Mutating an antibody against the molybdopterin synthase sulfur carrier subunit

The antibody Fv in this study covered a patch of strands and loops on the molybdopterin synthase sulfur carrier subunit from Acidobacteriota. The strands presented mostly hydrophobic side chains, a neighboring loop carried a tyrosine and an arginine, and the C-terminal tail ran through proline and valine before ending in glycines.

Target sequence: MDRRGDRGSRQRRGAPCGNGTRVHVTVRLFARLREIAGAAELSRQLPDDATAGDAWNALAMEYPGLADYARSVSCAVNETYSRFTTRLHDGDEVAFLPPVSGG

Starting antibody: VH: EVQLVQSGAEVKKPGESLKISCKGSGYDFSLAIIGWVRQMPGKGLEWMGYINPIFDKTRYSEKFKVQVTISADKSISTAYLQWSSLKASDTAMYYCARSRLTAQPSLRFDVWGQGTLVTVSS VL: DIVMTQTPLSLSVTPGQPASISCRSSQSLLDDDGTNLLHWYLQKPGQSPQLLIYEASNRFSGVPDRFSGSGSGTDFTLKISRVEAEDVGVYYCMQDLGGLSTFGQGTKVEIK

A model of the two together, with the target as the first chain:
């Protein structure tokens, strides 16, 4: 065994570099959010305990125009309408969508 | 004005197929959920399922999961409800309804179509 | 499968008097955030349903303040403080816990 059901020695396996493990996620931005960021799709590395909300907050720091939507944006993780408290895993896609007008 | 406009009434025989439509206007169709609701004559409302058009993702009530297909065509802002083989028990009014996506996942149907009456009789 | 039970199923009200409708669920409708995933709709005669109250207690835009919702967990109430002729119709509660919704049976409100 060793152990490691994949284990091996105690070296990290499959995890991104850095202090602590990280997850790689794809962020998709729609409609006005895409325009503000200048991109429909972004790649980000986040701490391994990051949530969809952590991903949003990091983007809003990077692209200040997104912050105006913080109270109204919705998200989907792997195309499922999700809470911002949803934990992200390596390879996940997280999408942010602006509110639709009420008419 | 935000509107959902449904296709007209249908009179069908058991065993026939049917596809009814729900066209949204006055908002970005891809940024909201469309749900379908059945109301049998003289009966209450029954939730059938929904589609999230931007991802082409559906969820169904277990009762309706194998009985109907929900779909959408974003390019013409239209959702569909479809039967491959109608039964007399499918006679009902069918509504489509919009739910906005919000930061707190919640399905609240704030805009409703006018309804499509489907009559299936032998 | 969450069962929604409304009482009464029919209610006849003198104009200007209050009305109260109960909705009970077979399990708690509190989500992880403490939000009650319960909504109220009115279907007036010959019309499509319309949203009145969302998340137990929030009035939807344009809904008169004589309508109020309350309750939490499994027990919910819709109140009309002074019933008007335009309030006749069938009232439905609906839960959406876990993205799978069910309606109550409906409560028919009439003027006597």
């Amino acid at each position: 065994m060793d152990r490691r059901g994949d284990r091996g020695s105690r070296q990290r396996r499959g995890a991104p570099c850095g202090n602590g493990t990280r997850v790689h996620v794809t962020v998709r931005l729609f409609a006005r959010l895409r325009e503000i960021a200048g991109a429909a799709e972004l790649s980000r590395q986040l701490p391994d305990d990051a949530t969809a909300g952590d991903a949003w907050n990091a983007l809003a720091m990077e692209y200040p125009g997104l912050a105006d939507y913080a109270r109204s944006v919705s998200c989907a993780v792997n195309e499922t309408y999700s809470r911002f408290t949803t934990r992200l895993h390596d390879g996940d896609e997280v999408a942010f969508l602006p509110p639709v007008s009420g008419g | 004005e935000v509107q959902l406009v449904q296709s007209g009434a249908e009179v069908k025989k058991p065993g026939e197929s049917l596809k009814i439509s729900c066209k949204g206007s006055g908002y970005d169709f891809s940024l909201a959920i469309i749900g379908w609701v059945r109301q049998m004559p003289g009966k209450g409302l029954e939730w059938m399922g929904y589609i999230n058009p931007i991802f082409d993702k559906t969820r169904y009530s277990e009762k309706f999961k194998v009985q109907v297909t929900i779909s959408a065509d974003k390019s013409i802002s239209t959702a569909y409800l479809q039967w491959s083989s109608l039964k007399a028990s499918d006679t009902a009014m069918y509504y489509c309804a919009r739910s906005r996506l919000t930061a707190q996942p919640s399905l609240r149907f704030d805009v409703w179509g006018q309804g499509t009456l489907v009559t299936v009789s032998s | 499968d969450i069962v929604m039970t409304q009482t009464p199923l029919s209610l006849s009200v003198t104009p200007g008097q209050p009305a109260s409708i109960s909705c009970r669920s077979s399990q708690s409708l509190l989500d992880d955030d403490g939000t009650n995933l319960l909504h109220w709709y009115l279907q007036k005669p010959g019309q499509s349903p319309q949203l009145l109250i969302y998340e137990a207690s929030n009035r939807f835009s344009g809904v008169p303040d004589r309508f109020s919702g309350s309750g939490s967990g499994t027990d919910f109430t819709l109140k009309i403080s002074r019933v008007e002729a335009e309030d006749v119709g069938v009232y439905y509660c609906m839960q959406d816990l876990g993205g799978l919704s069910t309606f109550g049976q409906g409560t028919k409100v009439e003027i006597k």

Nothing was measured in the laboratory, and all structures and effects on binding were predictions of a model. Residues were numbered sequentially along each chain, without an antibody numbering scheme. Each trial mutated the best design so far, called the template, and was compared with it.

Trial 1 combined heavy R108Y in CDR-H3 with light G99Q in CDR-L3. Neither original residue was in steady contact with the target. The pair was predicted to be highly favorable for binding and was carried forward. Light Q99 lay against target Y81 and hydrogen bonded to its backbone, while heavy Y108 found no lasting partner. At the tail, the heavy G26 backbone gained a hydrogen bond to target S101, and heavy R100 reached target G102. Glutamine plausibly bridged a gap that glycine could not, although the two mutations were not tested separately.

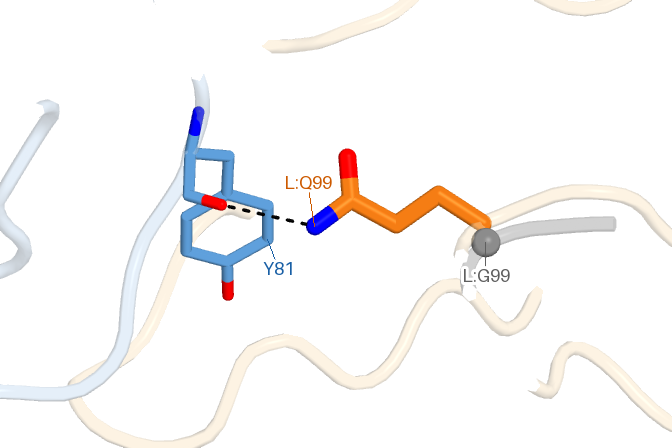
Light G99Q is shown beside target Y81, with the old side chain in gray, the new one in orange and the target in blue. The close-ups each come from a single predicted structure, whose polar contacts are dashed; the description keeps to bonds found in a majority of the models.

Trial 2 introduced heavy I54P in CDR-H2, where isoleucine rested on the target strand residues F30 and L97. The predicted consequence was that binding worsened, so the template stayed. Proline touched the same residues, and the contacts alone did not explain the loss. Its ring may have fitted this hydrophobic patch less well or strained the loop.

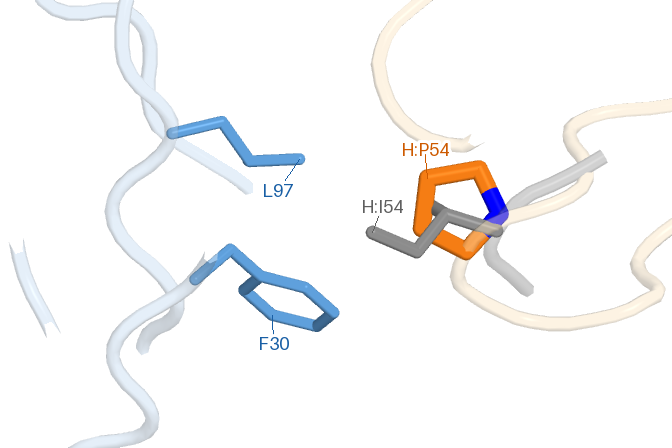
Heavy I54P is shown with target F30 and L97.

Trial 3 paired heavy L31D with light D31E. The leucine, in CDR-H1, had nestled against target L97, P98 and V100, and the aspartate, in CDR-L1, had formed a salt bridge with target R83. Predicted affinity was compromised, and the pair was dropped. Light E31 kept the salt bridge, but heavy D31 touched only target V100. The antibody shifted, bringing CDR-H3 to target S72 and F84 while losing hydrogen bonds to target S101 and the contact between heavy I54 and target F30. Placing a charge against a nonpolar surface was a likely cost, though light E31 may have contributed.

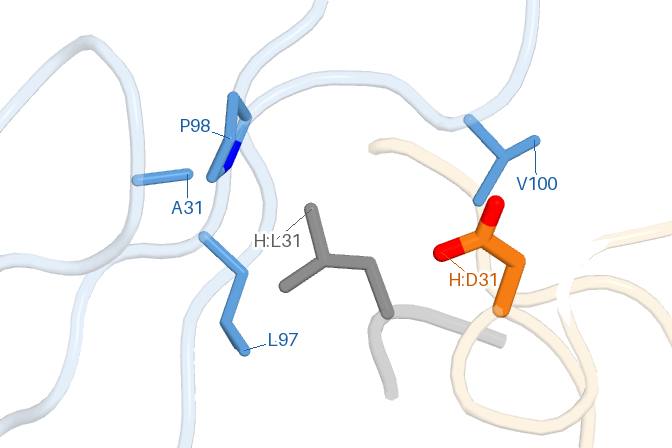
Heavy L31D is shown with target A31, L97, P98 and V100.

Trial 4 made heavy Q104W and P105L in CDR-H3. The glutamine had hydrogen bonded through its backbone to target Y81, and the proline had lain along target Y81, S82 and R83. Upon these mutations, the complex was predicted to form far less readily, and the template was retained. The model could not place the variant reliably, so no new contacts could be read. Adding a bulky ring while removing proline's backbone constraint may have disrupted the shape of the loop.

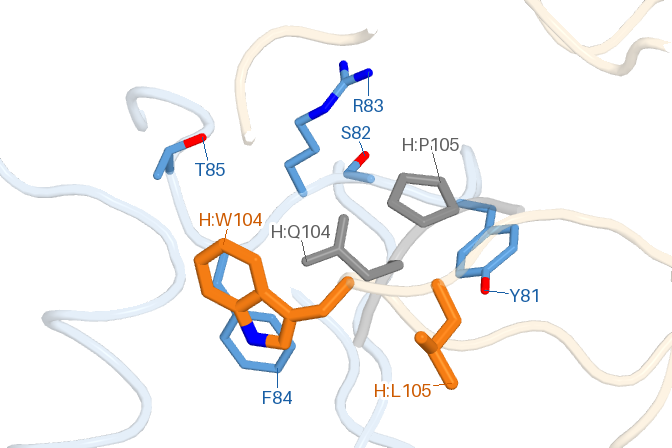
Heavy Q104W and P105L are laid onto the earlier design's pose, beside target Y81, S82, R83, F84 and T85.

Trial 5 brought together heavy I54L, heavy K57H and light D33N. Heavy I54 had contacted target F30 and L97, heavy K57 had grazed target N78 and E79, and light D33 had made a salt bridge with target R83. The variant was predicted to bind much less strongly than the template and was set aside. Its position on the target was uncertain. Neutral asparagine could not have kept the salt bridge, and leucine branches differently from isoleucine, but any of the mutations could have been responsible.

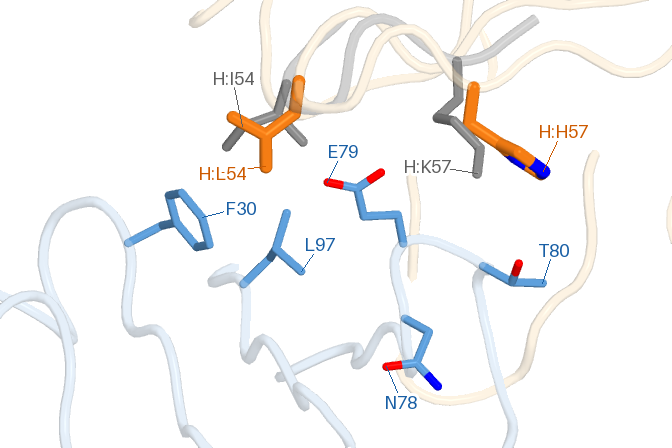
Heavy I54L and K57H are shown with target F30, N78, E79, T80 and L97.

Trial 6 tested light D31Y alone, replacing an aspartate that was salt bridged to target R83. The mutation was computed to be unfavorable for binding and was not kept. Tyrosine still leaned on the arginine, but the salt bridge was gone, as was the hydrogen bond from heavy G26 to target S101. This suggested that the position needed a negative charge and that an aromatic ring was a poor substitute.

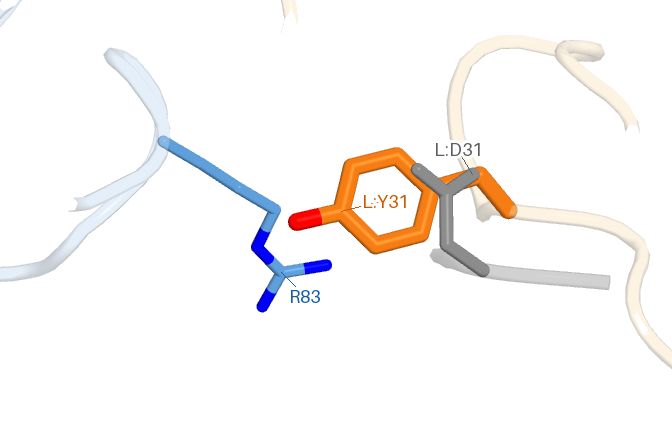
Light D31Y is shown with target R83.

Trial 7 combined heavy P53L, R100L and A103S. The proline, in CDR-H2, had no regular partner on the target. In CDR-H3, the arginine had lain against target V100 and G102, and the alanine against target F84. Modelled binding worsened sharply, leaving the template in place. No dependable arrangement of the complex emerged. Losing arginine's long reach toward the tail was one possible cause, which could not be separated from the other changes.

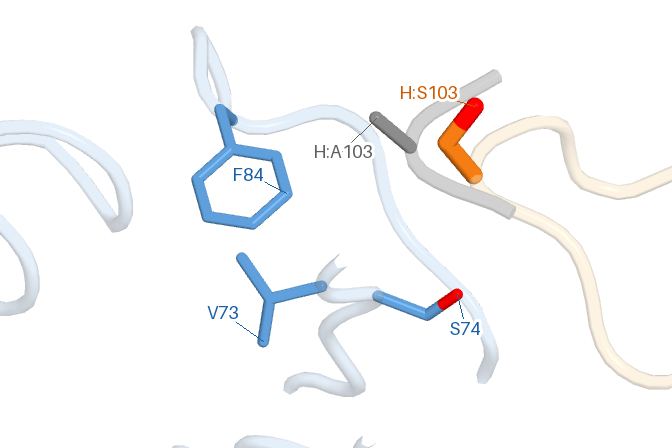
Heavy A103S is shown with target V73, S74 and F84.

Trial 8 introduced heavy L31R and A103I, where leucine had covered target L97, P98 and V100 and alanine had touched target F84. Expected affinity was severely compromised, and neither mutation was retained. The model again failed to settle on a bound structure. As in trial 3, a charged residue at heavy 31 probably suited the hydrophobic patch poorly, although isoleucine might also have crowded its own site.

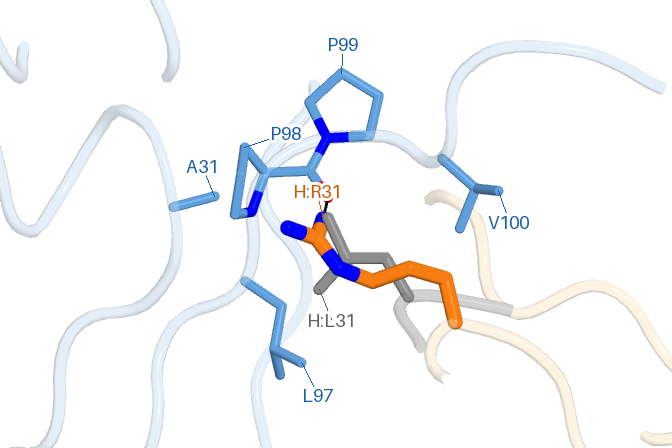
Heavy L31R is shown with target A31, L97, P98, P99 and V100.

Trial 9 made the single mutation heavy A103T, at the alanine that touched target F84. With this change, the complex was predicted to form more readily, and the variant became the template. Threonine kept that contact and extended to target R71, S72 and V73, while its backbone hydrogen bonded to the backbone of target V73. A modestly larger, branched side chain seemed to fill spare room and settle the loop where the main chains could pair. The new hydrogen bond did not involve the threonine hydroxyl.

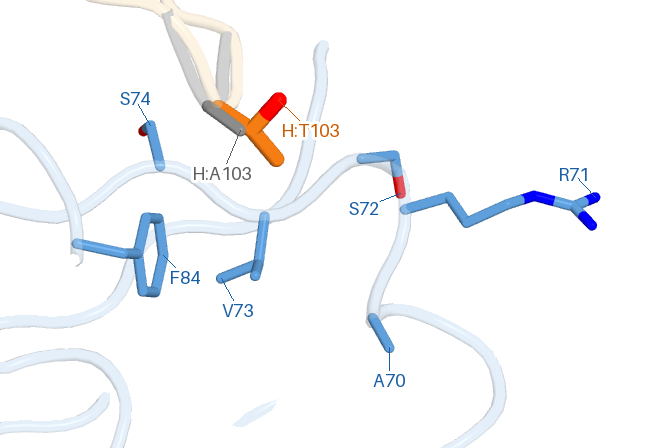
Heavy A103T is shown with target A70, R71, S72, V73, S74 and F84.

Trial 10 applied heavy I54P to the new template, in which isoleucine still rested on target F30 and L97. The variant was predicted to bind far less strongly than the template and was discarded. Proline again kept the local contacts, but heavy T103 lost touch with target V73 and F84. A change in CDR-H2 therefore appeared able to disturb the seating of CDR-H3, which may explain the larger penalty in this background.

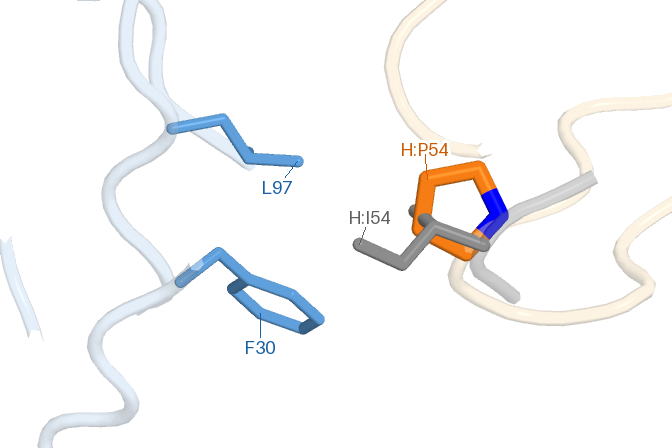
Heavy I54P is shown beside target F30 and L97.

Trial 11 combined heavy Q104T with light D33E and L37F in CDR-L1. Heavy Q104 had made a backbone hydrogen bond to target Y81, light D33 had formed a salt bridge with target R83, and light L37 had only brushed that arginine. The set was predicted to be favorable for binding, and all three mutations entered the template. Heavy T104 preserved the backbone bond, and light F37 made no persistent contact. Light E33 gave up the salt bridge but lay against target R83 and T85, hydrogen bonding to the latter. Elsewhere, heavy V2 met target G103, and heavy T103 no longer pressed against target V73. Glutamate's extra reach may have helped, although its share of the gain was not isolated.

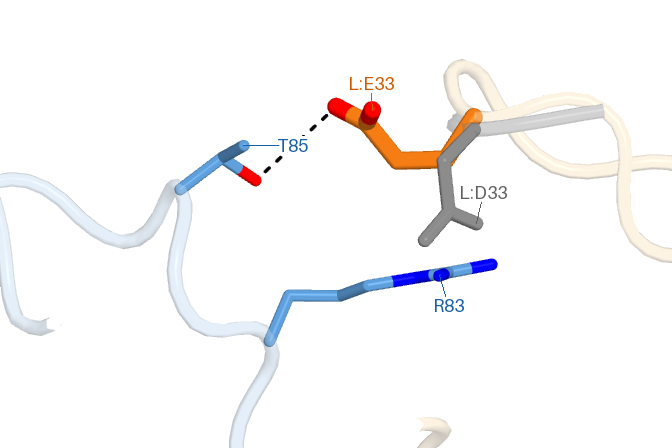
Light D33E is shown with target R83 and T85.

Trial 12 made heavy G26S, R98H and R100I, all facing the target's tail. The glycine backbone had hydrogen bonded to target S101, heavy R98 had bonded to the backbone of that serine, and heavy R100 had contacted target V100 and G102. In the prediction, binding worsened greatly, and the template stood. Only glancing contacts remained at these positions, from heavy S26 to target S101, heavy H98 to target V100 and heavy I100 to target Y81. Heavy V2 also lost target G103. The shorter replacements probably could not reach along the tail as the arginines had, and serine may have altered the backbone at heavy 26.

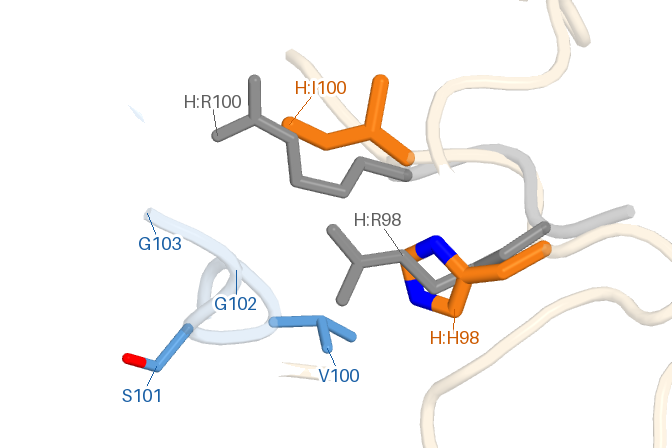
Heavy R100I and R98H are shown with target V100, S101, G102 and G103.

Trial 13 paired heavy L31N with light E33P. The leucine had sat against target L97, P98 and V100, while the glutamate had touched target R83 and hydrogen bonded to target T85. Computed affinity was badly compromised, so both mutations were dropped. Heavy N31 retained only target V100, and light P33 only target R83. Heavy K57 also lost target E79 and T80, and heavy V2 lost target G103. The result fitted a preference for a hydrophobic residue at heavy 31, but the missing hydrogen bond at light 33 could have mattered as much.

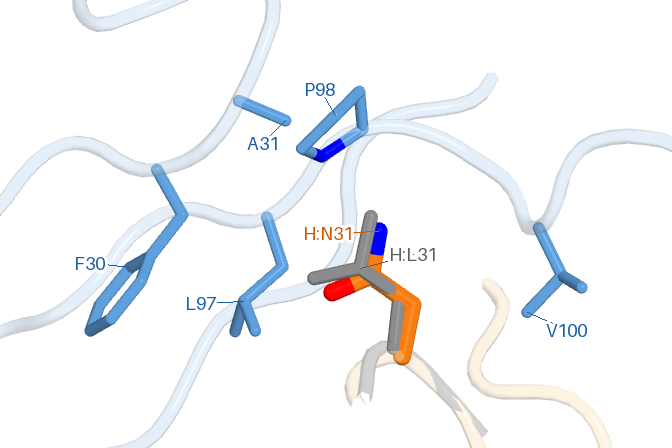
Heavy L31N is shown with target F30, A31, L97, P98 and V100.

Trial 14 introduced heavy L101P in CDR-H3 and light T35D in CDR-L1. The leucine had contacted target Y81, and the threonine had hydrogen bonded to target R83. Upon these mutations, the modelled complex formed more readily, and both were carried forward. Heavy P101 touched target L97 and V100 as well as Y81, and light D35 formed a salt bridge with target R83. Heavy I33 gained contact with target Y81, and heavy R100 bonded to the backbone of target V100. In exchange, heavy L31 and I54 lost target L97, and heavy V2 lost target G103. Proline may have held the loop in a useful shape while aspartate complemented the arginine's charge, and either could have accounted for the gain.

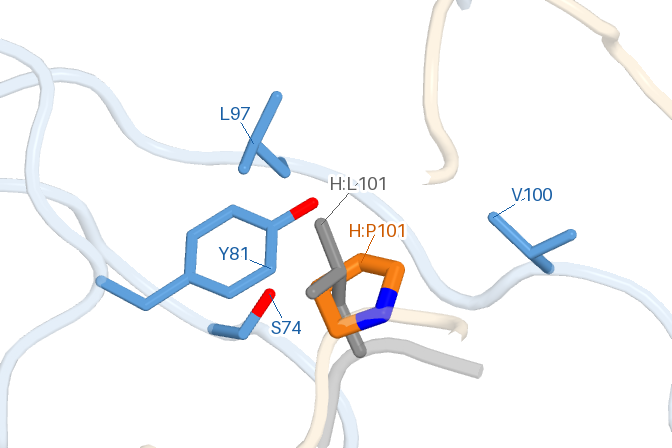
Heavy L101P is shown with target S74, Y81, L97 and V100.

Trial 15 made heavy N52M and P53L in CDR-H2, where asparagine had skimmed target Y81 and proline had made no sustained contact. The variant was predicted to bind about as strongly as the template, which was kept. Heavy M52 only grazed target E79 and Y81, and heavy L53 gained no steady partner. Heavy I54 recovered target L97, but heavy P101 lost target L97 and V100, and heavy K57 lost its hydrogen bond to target T80. These peripheral positions seemed tolerant, with gains and losses roughly cancelling.

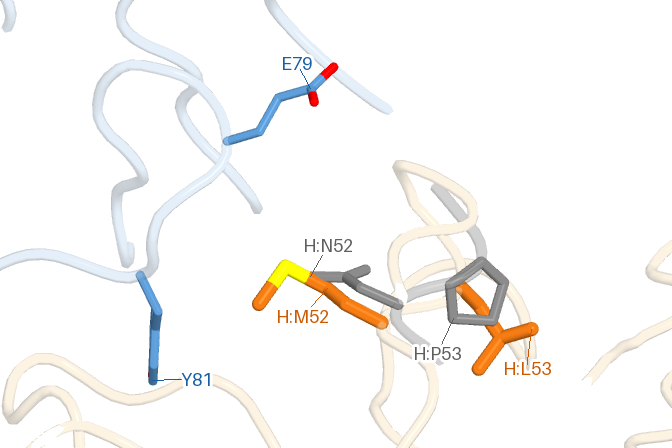
Heavy N52M and P53L are shown with target E79 and Y81.

The best design overall was the template from trial 14, which was predicted to bind far better than the starting antibody. It carried heavy L101P, A103T, Q104T and R108Y, together with light D33E, T35D, L37F and G99Q.

Final antibody: VH: EVQLVQSGAEVKKPGESLKISCKGSGYDFSLAIIGWVRQMPGKGLEWMGYINPIFDKTRYSEKFKVQVTISADKSISTAYLQWSSLKASDTAMYYCARSRPTTTPSLYFDVWGQGTLVTVSS VL: DIVMTQTPLSLSVTPGQPASISCRSSQSLLDDEGDNFLHWYLQKPGQSPQLLIYEASNRFSGVPDRFSGSGSGTDFTLKISRVEAEDVGVYYCMQDLGQLSTFGQGTKVEIK

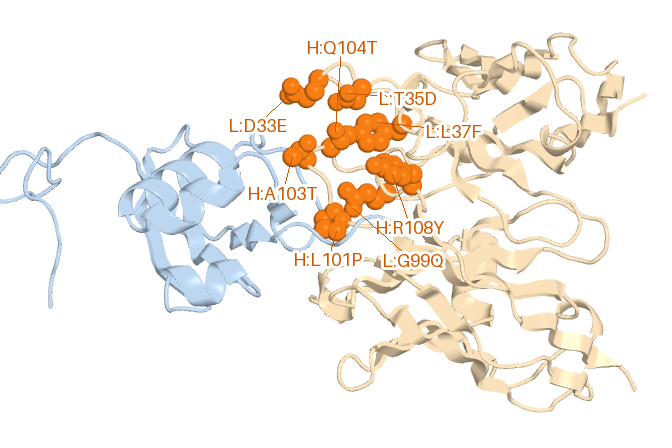
The whole final complex is shown with the target in pale blue, the antibody in pale orange and the side chains that differ from the start as orange spheres.

Taken together, the predictions favored hydrophobic side chains over the target's strands and the start of its tail. Heavy I54 and the unmutated heavy F55 covered target F30, and heavy L31 covered target P98 and V100. Along the tail, the favored designs kept heavy G26 and the arginines at heavy 98 and 100, whose long side chains could hydrogen bond to the target backbone.

Around target Y81, the predictions favored nonpolar contacts from heavy I33, P101, P105 and L107, with light Q99 bonding to the tyrosine's backbone. Near target R83 they favored an acidic CDR-L1, with aspartates at light 31 and 35 and a glutamate at light 33 long enough to reach target T85. Threonine at heavy 103 was the only predicted gain traced to a single mutation, although its early contacts did not persist in the final complex.

The predictions argued most directly against proline at heavy 54 and tyrosine in place of the acid at light 31. With less certainty, because the mutations came in groups, they also argued against charged or polar residues at heavy 31, loss of the acid at light 33, bulky replacements at heavy 104 and 105, and shorter side chains in place of the arginines facing the tail.